# Side-chain replacements in a minibinder against a PqqD family protein

The target was a PqqD family protein from Acetobacteraceae.

Target sequence: MPVEYEPAGAYRLSGVHRLSADLPRWINTTMSSMLYVSNAAVVASEQFDGELVVIQFDTGRYFSLSGMAMPAWQLLQSPVTRDAMLFALSQAAGDTAPEPAELASQLDALIEQLVAEALLIEAEAPGIAAVIEPFNYAAPRVDIYSDLADLVSLDPIHDVDAMMGWPRTGAA

Starting binder sequence: NDFIEMLMEFLYEKFKRRLRRRFKKKFKDDGPPSPEVEEVVDRLVERMLEFFYERFVRRFFRRQ

Predicted complex (target, then binder):
Amino acid sequence: MPVEYEPAGAYRLSGVHRLSADLPRWINTTMSSMLYVSNAAVVASEQFDGELVVIQFDTGRYFSLSGMAMPAWQLLQSPVTRDAMLFALSQAAGDTAPEPAELASQLDALIEQLVAEALLIEAEAPGIAAVIEPFNYAAPRVDIYSDLADLVSLDPIHDVDAMMGWPRTGAA
Amino acid sequence: NDFIEMLMEFLYEKFKRRLRRRFKKKFKDDGPPSPEVEEVVDRLVERMLEFFYERFVRRFFRRQ
Repeated sequence: MPVEYEPAGAYRLSGVHRLSADLPRWINTTMSSMLYVSNAAVVASEQFDGELVVIQFDTGRYFSLSGMAMPAWQLLQSPVTRDAMLFALSQAAGDTAPEPAELASQLDALIEQLVAEALLIEAEAPGIAAVIEPFNYAAPRVDIYSDLADLVSLDPIHDVDAMMGWPRTGAA
Repeated sequence: NDFIEMLMEFLYEKFKRRLRRRFKKKFKDDGPPSPEVEEVVDRLVERMLEFFYERFVRRFFRRQ
């Protein structure tokens, strides 16, 4: 195994090209050692009764995470690499885990979706690793709702009169 | 500031109402929401208000 604890070169490129929903391909080839963490400044989450709800305040989107997405989100409350998540999820799922390639594929798709929704950011340094409880594996699922978009997407200072007429009609 | 307070009260009412509706539809309970649902709603609304208060204050300060 190469010593990837100090990938200064790739680390600097990742720092210059900040996370976005549409990352260039050359950045993706260097992001295997990338530290992901929840976008805590603009994201709140709560778990109860087997449901994990996540709200992104900049987009006004509400998310319901289930299956493997729940323990994955718990790991992401501290800076963590994709490979460390893969190991921790495999261990916590134990005999219920799918084949290693399937688990990896599902985790990669989940991370891509969470990045696309601006729920994750790149962390500069490792933190205290989160611990997840043993769980019975199920495929990750992210349900997306835009119930709050009309409330949070407006510029409050610029759109004062529009805010006084909130909320808008619609699916909300 | 009276404007900021009025805006925060407006957002409090709108966010709380929408979250209550979302959770009630999700669980399809016929009675009043459980204490756990109300507590989660209150925590989420508080976090949302903290976010918007900071955002409003920062924008107001920058425009001064």

All structures, and all gains, losses and neutral effects described here, were computed rather than measured.

## The first helix and adjoining loop

Step 1 combined R18K, in the binder's first helix, with F27H in the following loop. The starting design could not be placed reliably on the target, so its contacts were unknown. The pair was predicted to make it bind no differently, and the starting design remained the template, the best design so far and the basis of the next step. Lysine preserves the positive charge, which may have made R18K a mild change.

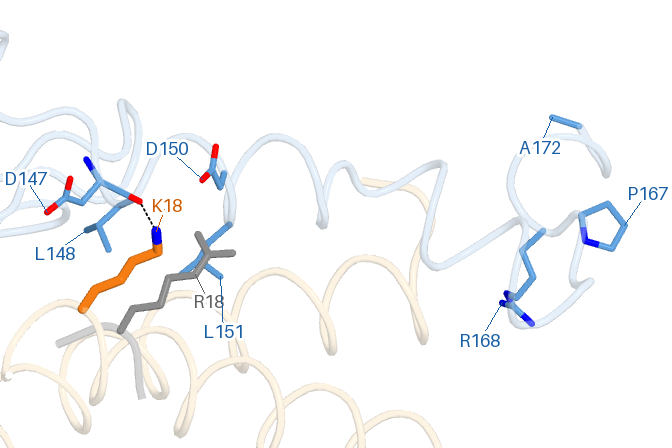
Binder replacement R18K, with the old side chain in gray, the new one in orange, and target residues including D147, L148, D150 and L151 in blue. Dashes in these pictures mark polar contacts in a single prediction; the description keeps to bonds found in a majority of the models.

Step 2 introduced L19M in the first helix. The variant showed a loss in computed affinity. Methionine is hydrophobic like leucine but longer and more flexible, so shape may have mattered, although no dependable pose was available to test this.

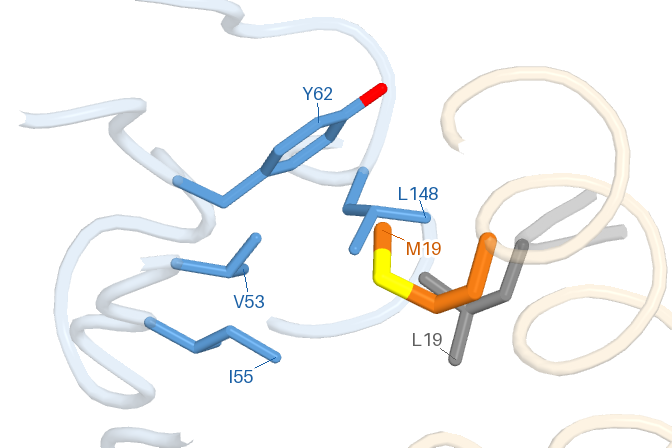
Binder replacement L19M with target V53, I55, Y62 and L148.

Step 3 exchanged a charged side chain for a branched hydrophobic one with R18L. Predicted binding was weakened relative to the template. The pose stayed uncertain, but a bulky nonpolar group may have suited this position poorly.

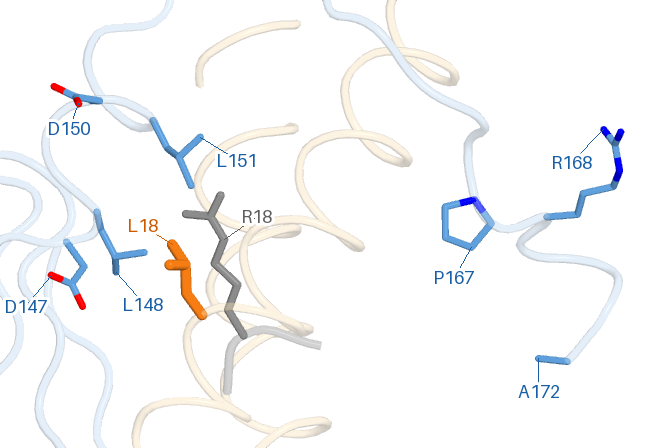
Binder replacement R18L with target residues including D147, L148, D150 and L151.

## Side chains along both helices

Step 4 made R21V in the first helix, F23L in the loop and F51L in the second helix. The calculation suggested poorer binding to the target. A charge and two aromatic rings were removed together, and their effects could not be separated.

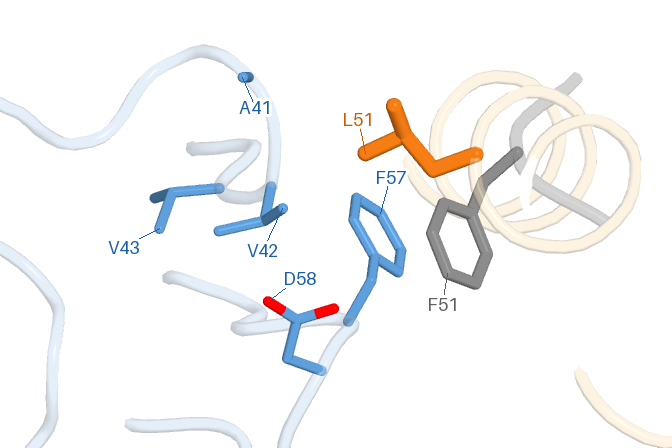
Binder replacement F51L with target A41, V42, V43, F57 and D58.

Step 5 paired L44Q with F56H in the second helix. Following these replacements, modelled binding was reduced. Both made hydrophobic positions more polar, which could have cost packing within the binder or against the target.

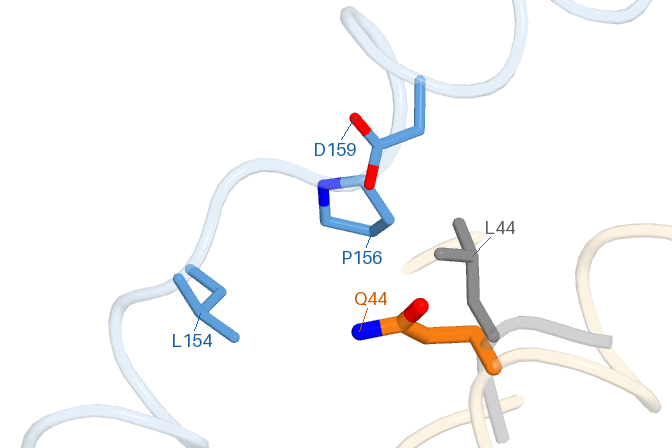
Binder replacement L44Q with target L154, P156 and D159, the old binder overlaid on the new pose.

Step 6 placed F10R in the first helix. For this binder, predicted association with the target was disfavored relative to the template. No contacts could be assigned, but arginine would be a poor substitute if the ring occupied a nonpolar site.

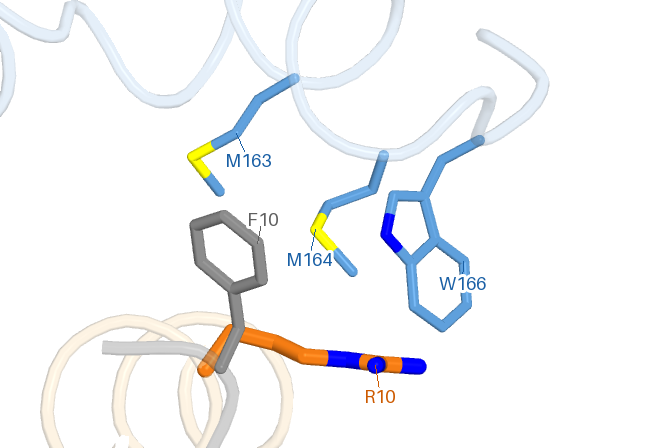
Binder replacement F10R with target M163, M164 and W166.

Step 7 returned to the second helix with L44R alone. This was predicted to make the binder bind worse. Together with step 5, the result suggested a preference for a hydrophobic side chain at binder position 44.

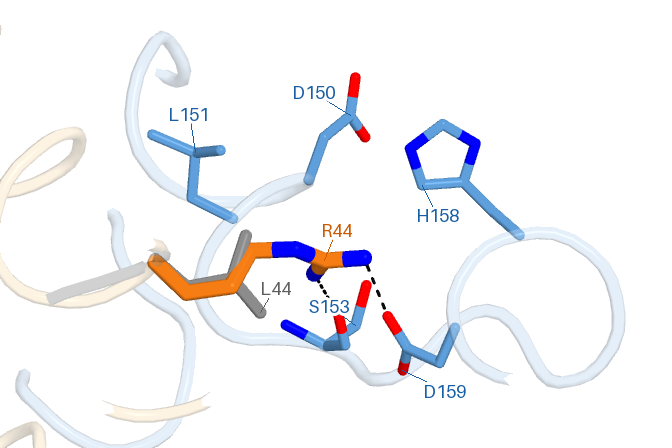
Binder replacement L44R with target D150, L151, S153, H158 and D159, the old binder overlaid on the new pose.

Step 8 combined L19M with R59I, near the end of the second helix. The variant showed essentially no change in computed affinity and was not retained. Since L19M alone had been unfavorable, R59I may have offset it, though no contacts were available to explain how.

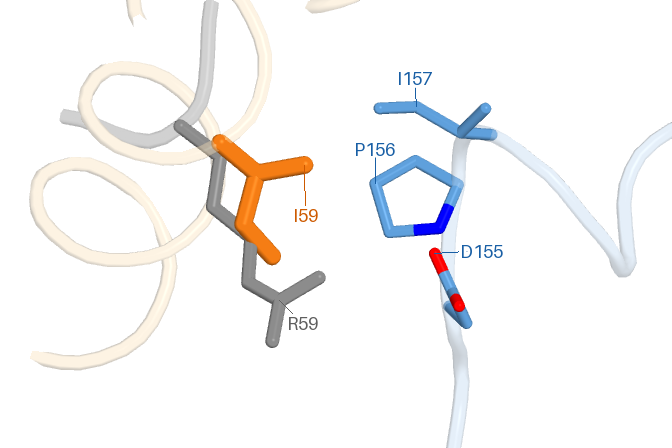
Binder replacement R59I with target D155, P156 and I157.

Step 9 joined R21K in the first helix to M48F in the second. Predicted binding was about unchanged relative to the template, which was kept. This variant could nevertheless be placed on the target: binder F48 rested against target F57, while binder K21 made no persistent contact.

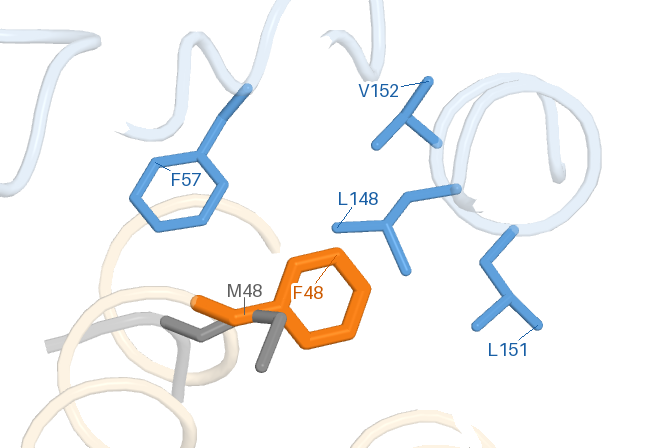
Binder replacement M48F with target F57, L148, L151 and V152.

Step 10 put a large aromatic side chain into the first helix with R21W. Modelling suggested poorer binding and gave no trustworthy pose. Read alongside the valine and lysine variants, this hinted that binder position 21 preferred a flexible, positively charged residue.

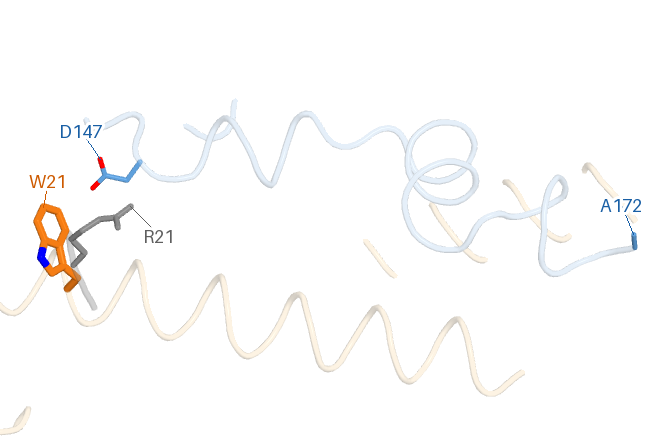
Binder replacement R21W with target D147 and A172.

Step 11 shortened a first-helix side chain with L19V. After this replacement, predicted binding was reduced. Valine has less reach than leucine and is less favorable in helices. As methionine had also fared worse on its own, leucine's particular shape may have been important.

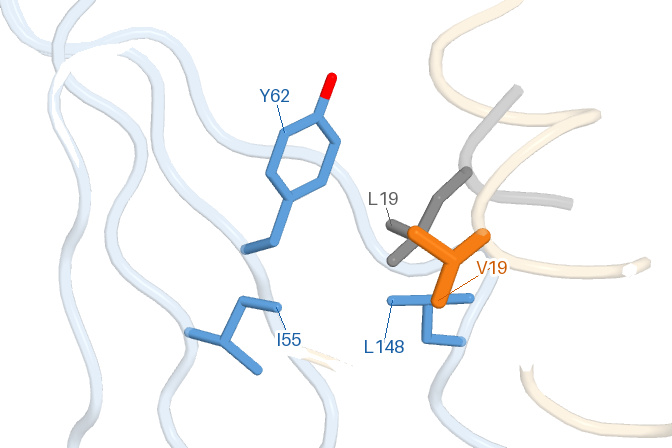
Binder replacement L19V with target I55, Y62 and L148.

## The connecting loop and the surface around target F57

Step 12 introduced P32E in the loop between the helices, where the proline had no assignable contacts. Association with the target was predicted to be favored over the template, and this variant became the new template. The binder now had a defined pose, yet its E32 made no lasting contact with the target. The effect was therefore probably indirect. Removing proline may have freed the loop backbone, or the new negative charge may have complemented the binder's nearby lysines and arginines.

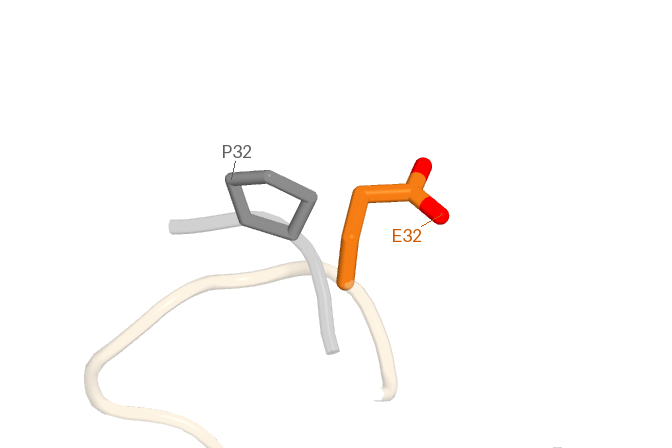
Binder replacement P32E, with no target residue near enough to be drawn.

Step 13 combined R18V, M48I and F51M. In the template, binder R18 formed a salt bridge with target D150, hydrogen-bonded to the backbone of D147 and lay against L148 and L151. Binder M48 touched target F57 and L148, and binder F51 touched target V42, F57 and D58. The replacements were predicted to make the binder bind worse, and its placement became uncertain again. Adding two β-branched residues to helices and removing an aromatic ring were plausible causes, but none was isolated.

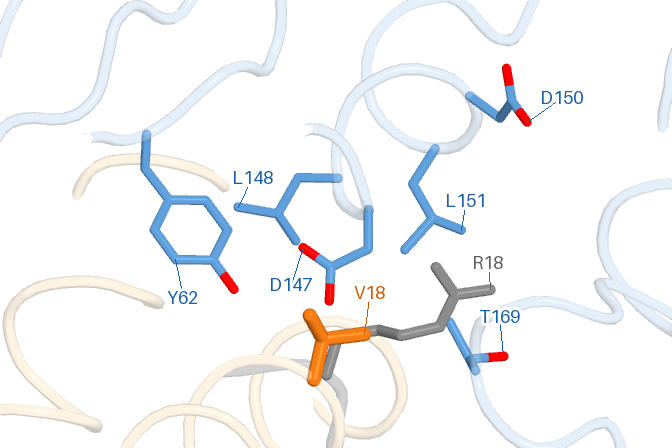
Binder replacement R18V with target residues including Y62, D147, L148, D150 and L151.

Step 14 paired M48F with R59Q. Binder M48 lay against target F57 and L148, while binder R59 formed a salt bridge with target D155. The variant showed a gain in predicted affinity and became the template. Binder F48 packed against target F57 and V152, whereas binder Q59 only grazed target D155, P156 and I157. Elsewhere, binder F15 gained contact with target L148, and binder F10 lost contact with target M163.

An aromatic ring plausibly suited the hydrophobic surface around target F57, and the salt bridge appeared dispensable. However, M48F had been part of a neutral pair on the earlier template in step 9, so the gain could not be assigned to it alone.

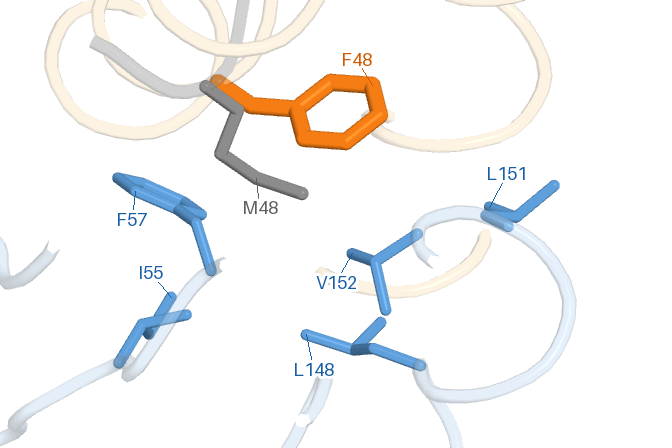
Binder replacement M48F with target I55, F57, L148, L151 and V152.

## The helix faces near target I55, D58 and L148

Step 15 combined L19V with F60W. Binder L19 made only glancing contact with target I55 and L148, and binder F60, late in the second helix, had no consistent partner. Computed binding was weakened relative to the template, and neither replacement was kept. Binder V19 brushed only target I55, and the larger W60 still found no stable contact. The loss agreed with that for L19V alone, possibly reflecting valine's shorter reach, although a cost from F60W was not excluded.

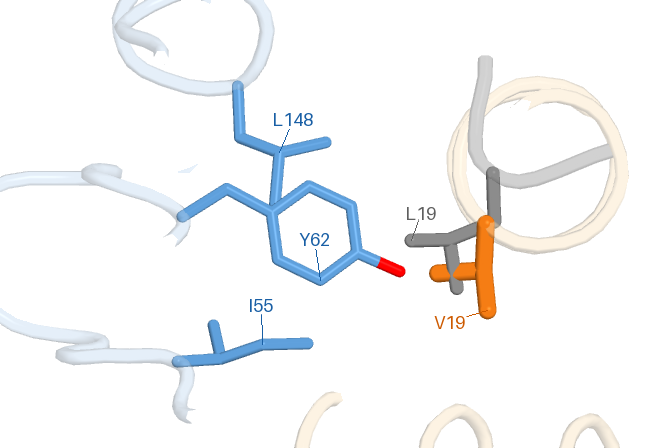
Binder replacement L19V with target I55, Y62 and L148.

Step 16 made K14E, F51Y and R63M. Binder K14, in the first helix, touched target L151. In the second helix, binder F51 lay against target V42, F57 and D58, and binder R63 scarcely reached target I157. The prediction suggested better binding, and all three replacements entered the template.

Binder Y51 kept the ring's contacts and added a hydrogen bond to target D58. Binder M63 packed against target I157, binder E14 still touched target L151, and binder F15 gained contact with target F57. A hydroxyl facing an aspartate and a nonpolar chain facing an isoleucine were both reasonable sources of the gain, but their contributions were not separated.

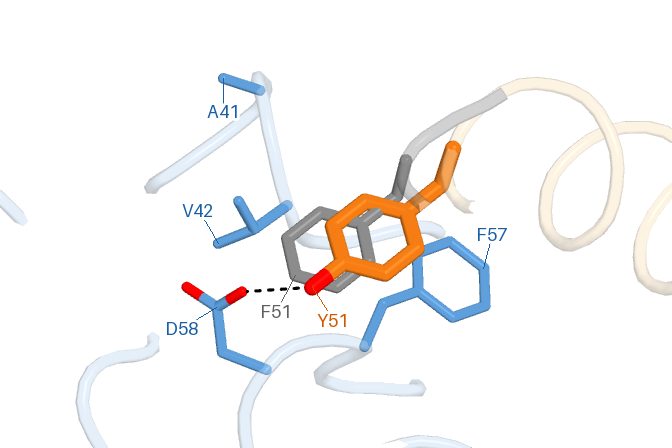
Binder replacement F51Y with target A41, V42, F57 and D58.

Step 17 introduced R18A, removing the side chain that paired with target D150, hydrogen-bonded to the D147 backbone and touched L148 and L151. Following this replacement, predicted binding was enhanced, and the variant became the template. The pose shifted, with binder A18 lying against target Y62 and L148 and forming a backbone hydrogen bond to Y62.

Near the binder's N terminus, F3 exchanged target M164 for D159 and A162, and binder I4 gained target W166. Binder L7 lost target M163, and binder E14 lost target L151. Alanine is small and favors helices, so it may have let the first helix settle closer to the target. That would also fit the lack of improvement in variants carrying the larger lysine, leucine or valine here.

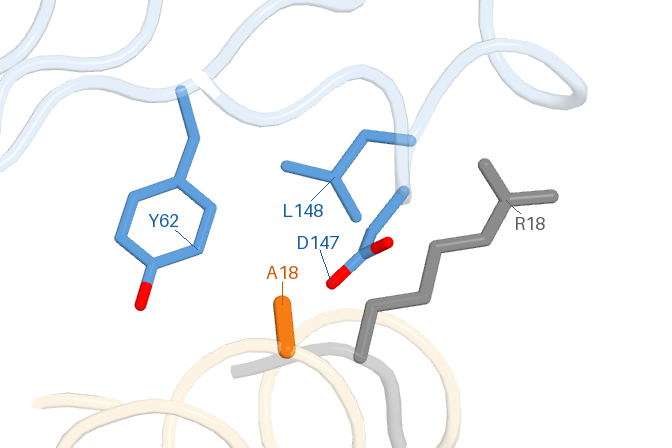
Binder replacement R18A with target Y62, D147 and L148, the old binder overlaid on the new pose.

## The interface as a whole

The best design came from step 17 and carried K14E, R18A, P32E, M48F, F51Y, R59Q and R63M. It was predicted to bind far better than the starting design, with a confidently modelled interface.

Final binder sequence: NDFIEMLMEFLYEEFKRALRRRFKKKFKDDGEPSPEVEEVVDRLVERFLEYFYERFVRQFFRMQ

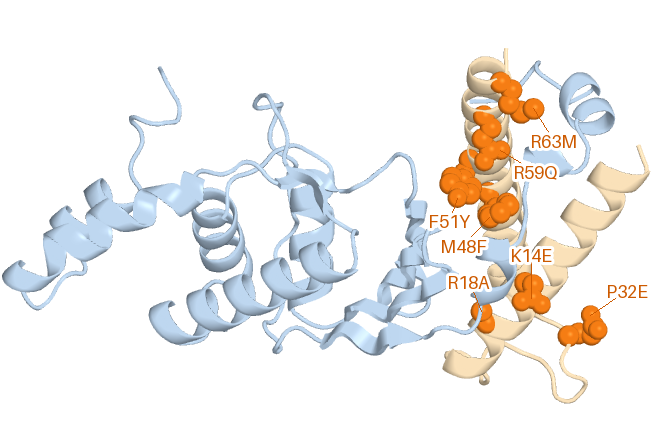
The whole final complex, with the target in pale blue, the binder in pale orange and the side chains that differ from the start as orange spheres.

The predictions favored a binder that covered the target's hydrophobic surfaces with aromatic and aliphatic side chains. Binder F15, F48 and Y51 gathered around target F57, with Y51 also hydrogen-bonding to target D58. Binder L19 and F23 met target V53, and binder L44 met target I55. Binder L7, F10, F52, F56 and M63 covered the target stretch from L154 to W166. Positive side chains complemented the target's acidic residues, with salt bridges from binder R21, R22, K26 and R43 to target D147, E51/D143, D49 and E46, respectively. Many of these positions were never varied alone, so their roles rested on the modelled contacts.

Among the binder positions tested, the predictions favored a small residue at 18, leucine at 19 and 44, and glutamate over proline at 32. With less certainty, because the replacements came in groups, they favored phenylalanine at 48, tyrosine at 51 and methionine at 63. They argued against larger hydrophobic residues at 18, tryptophan at 21, valine or methionine at 19, and arginine in place of the hydrophobic side chains at 10 and 44.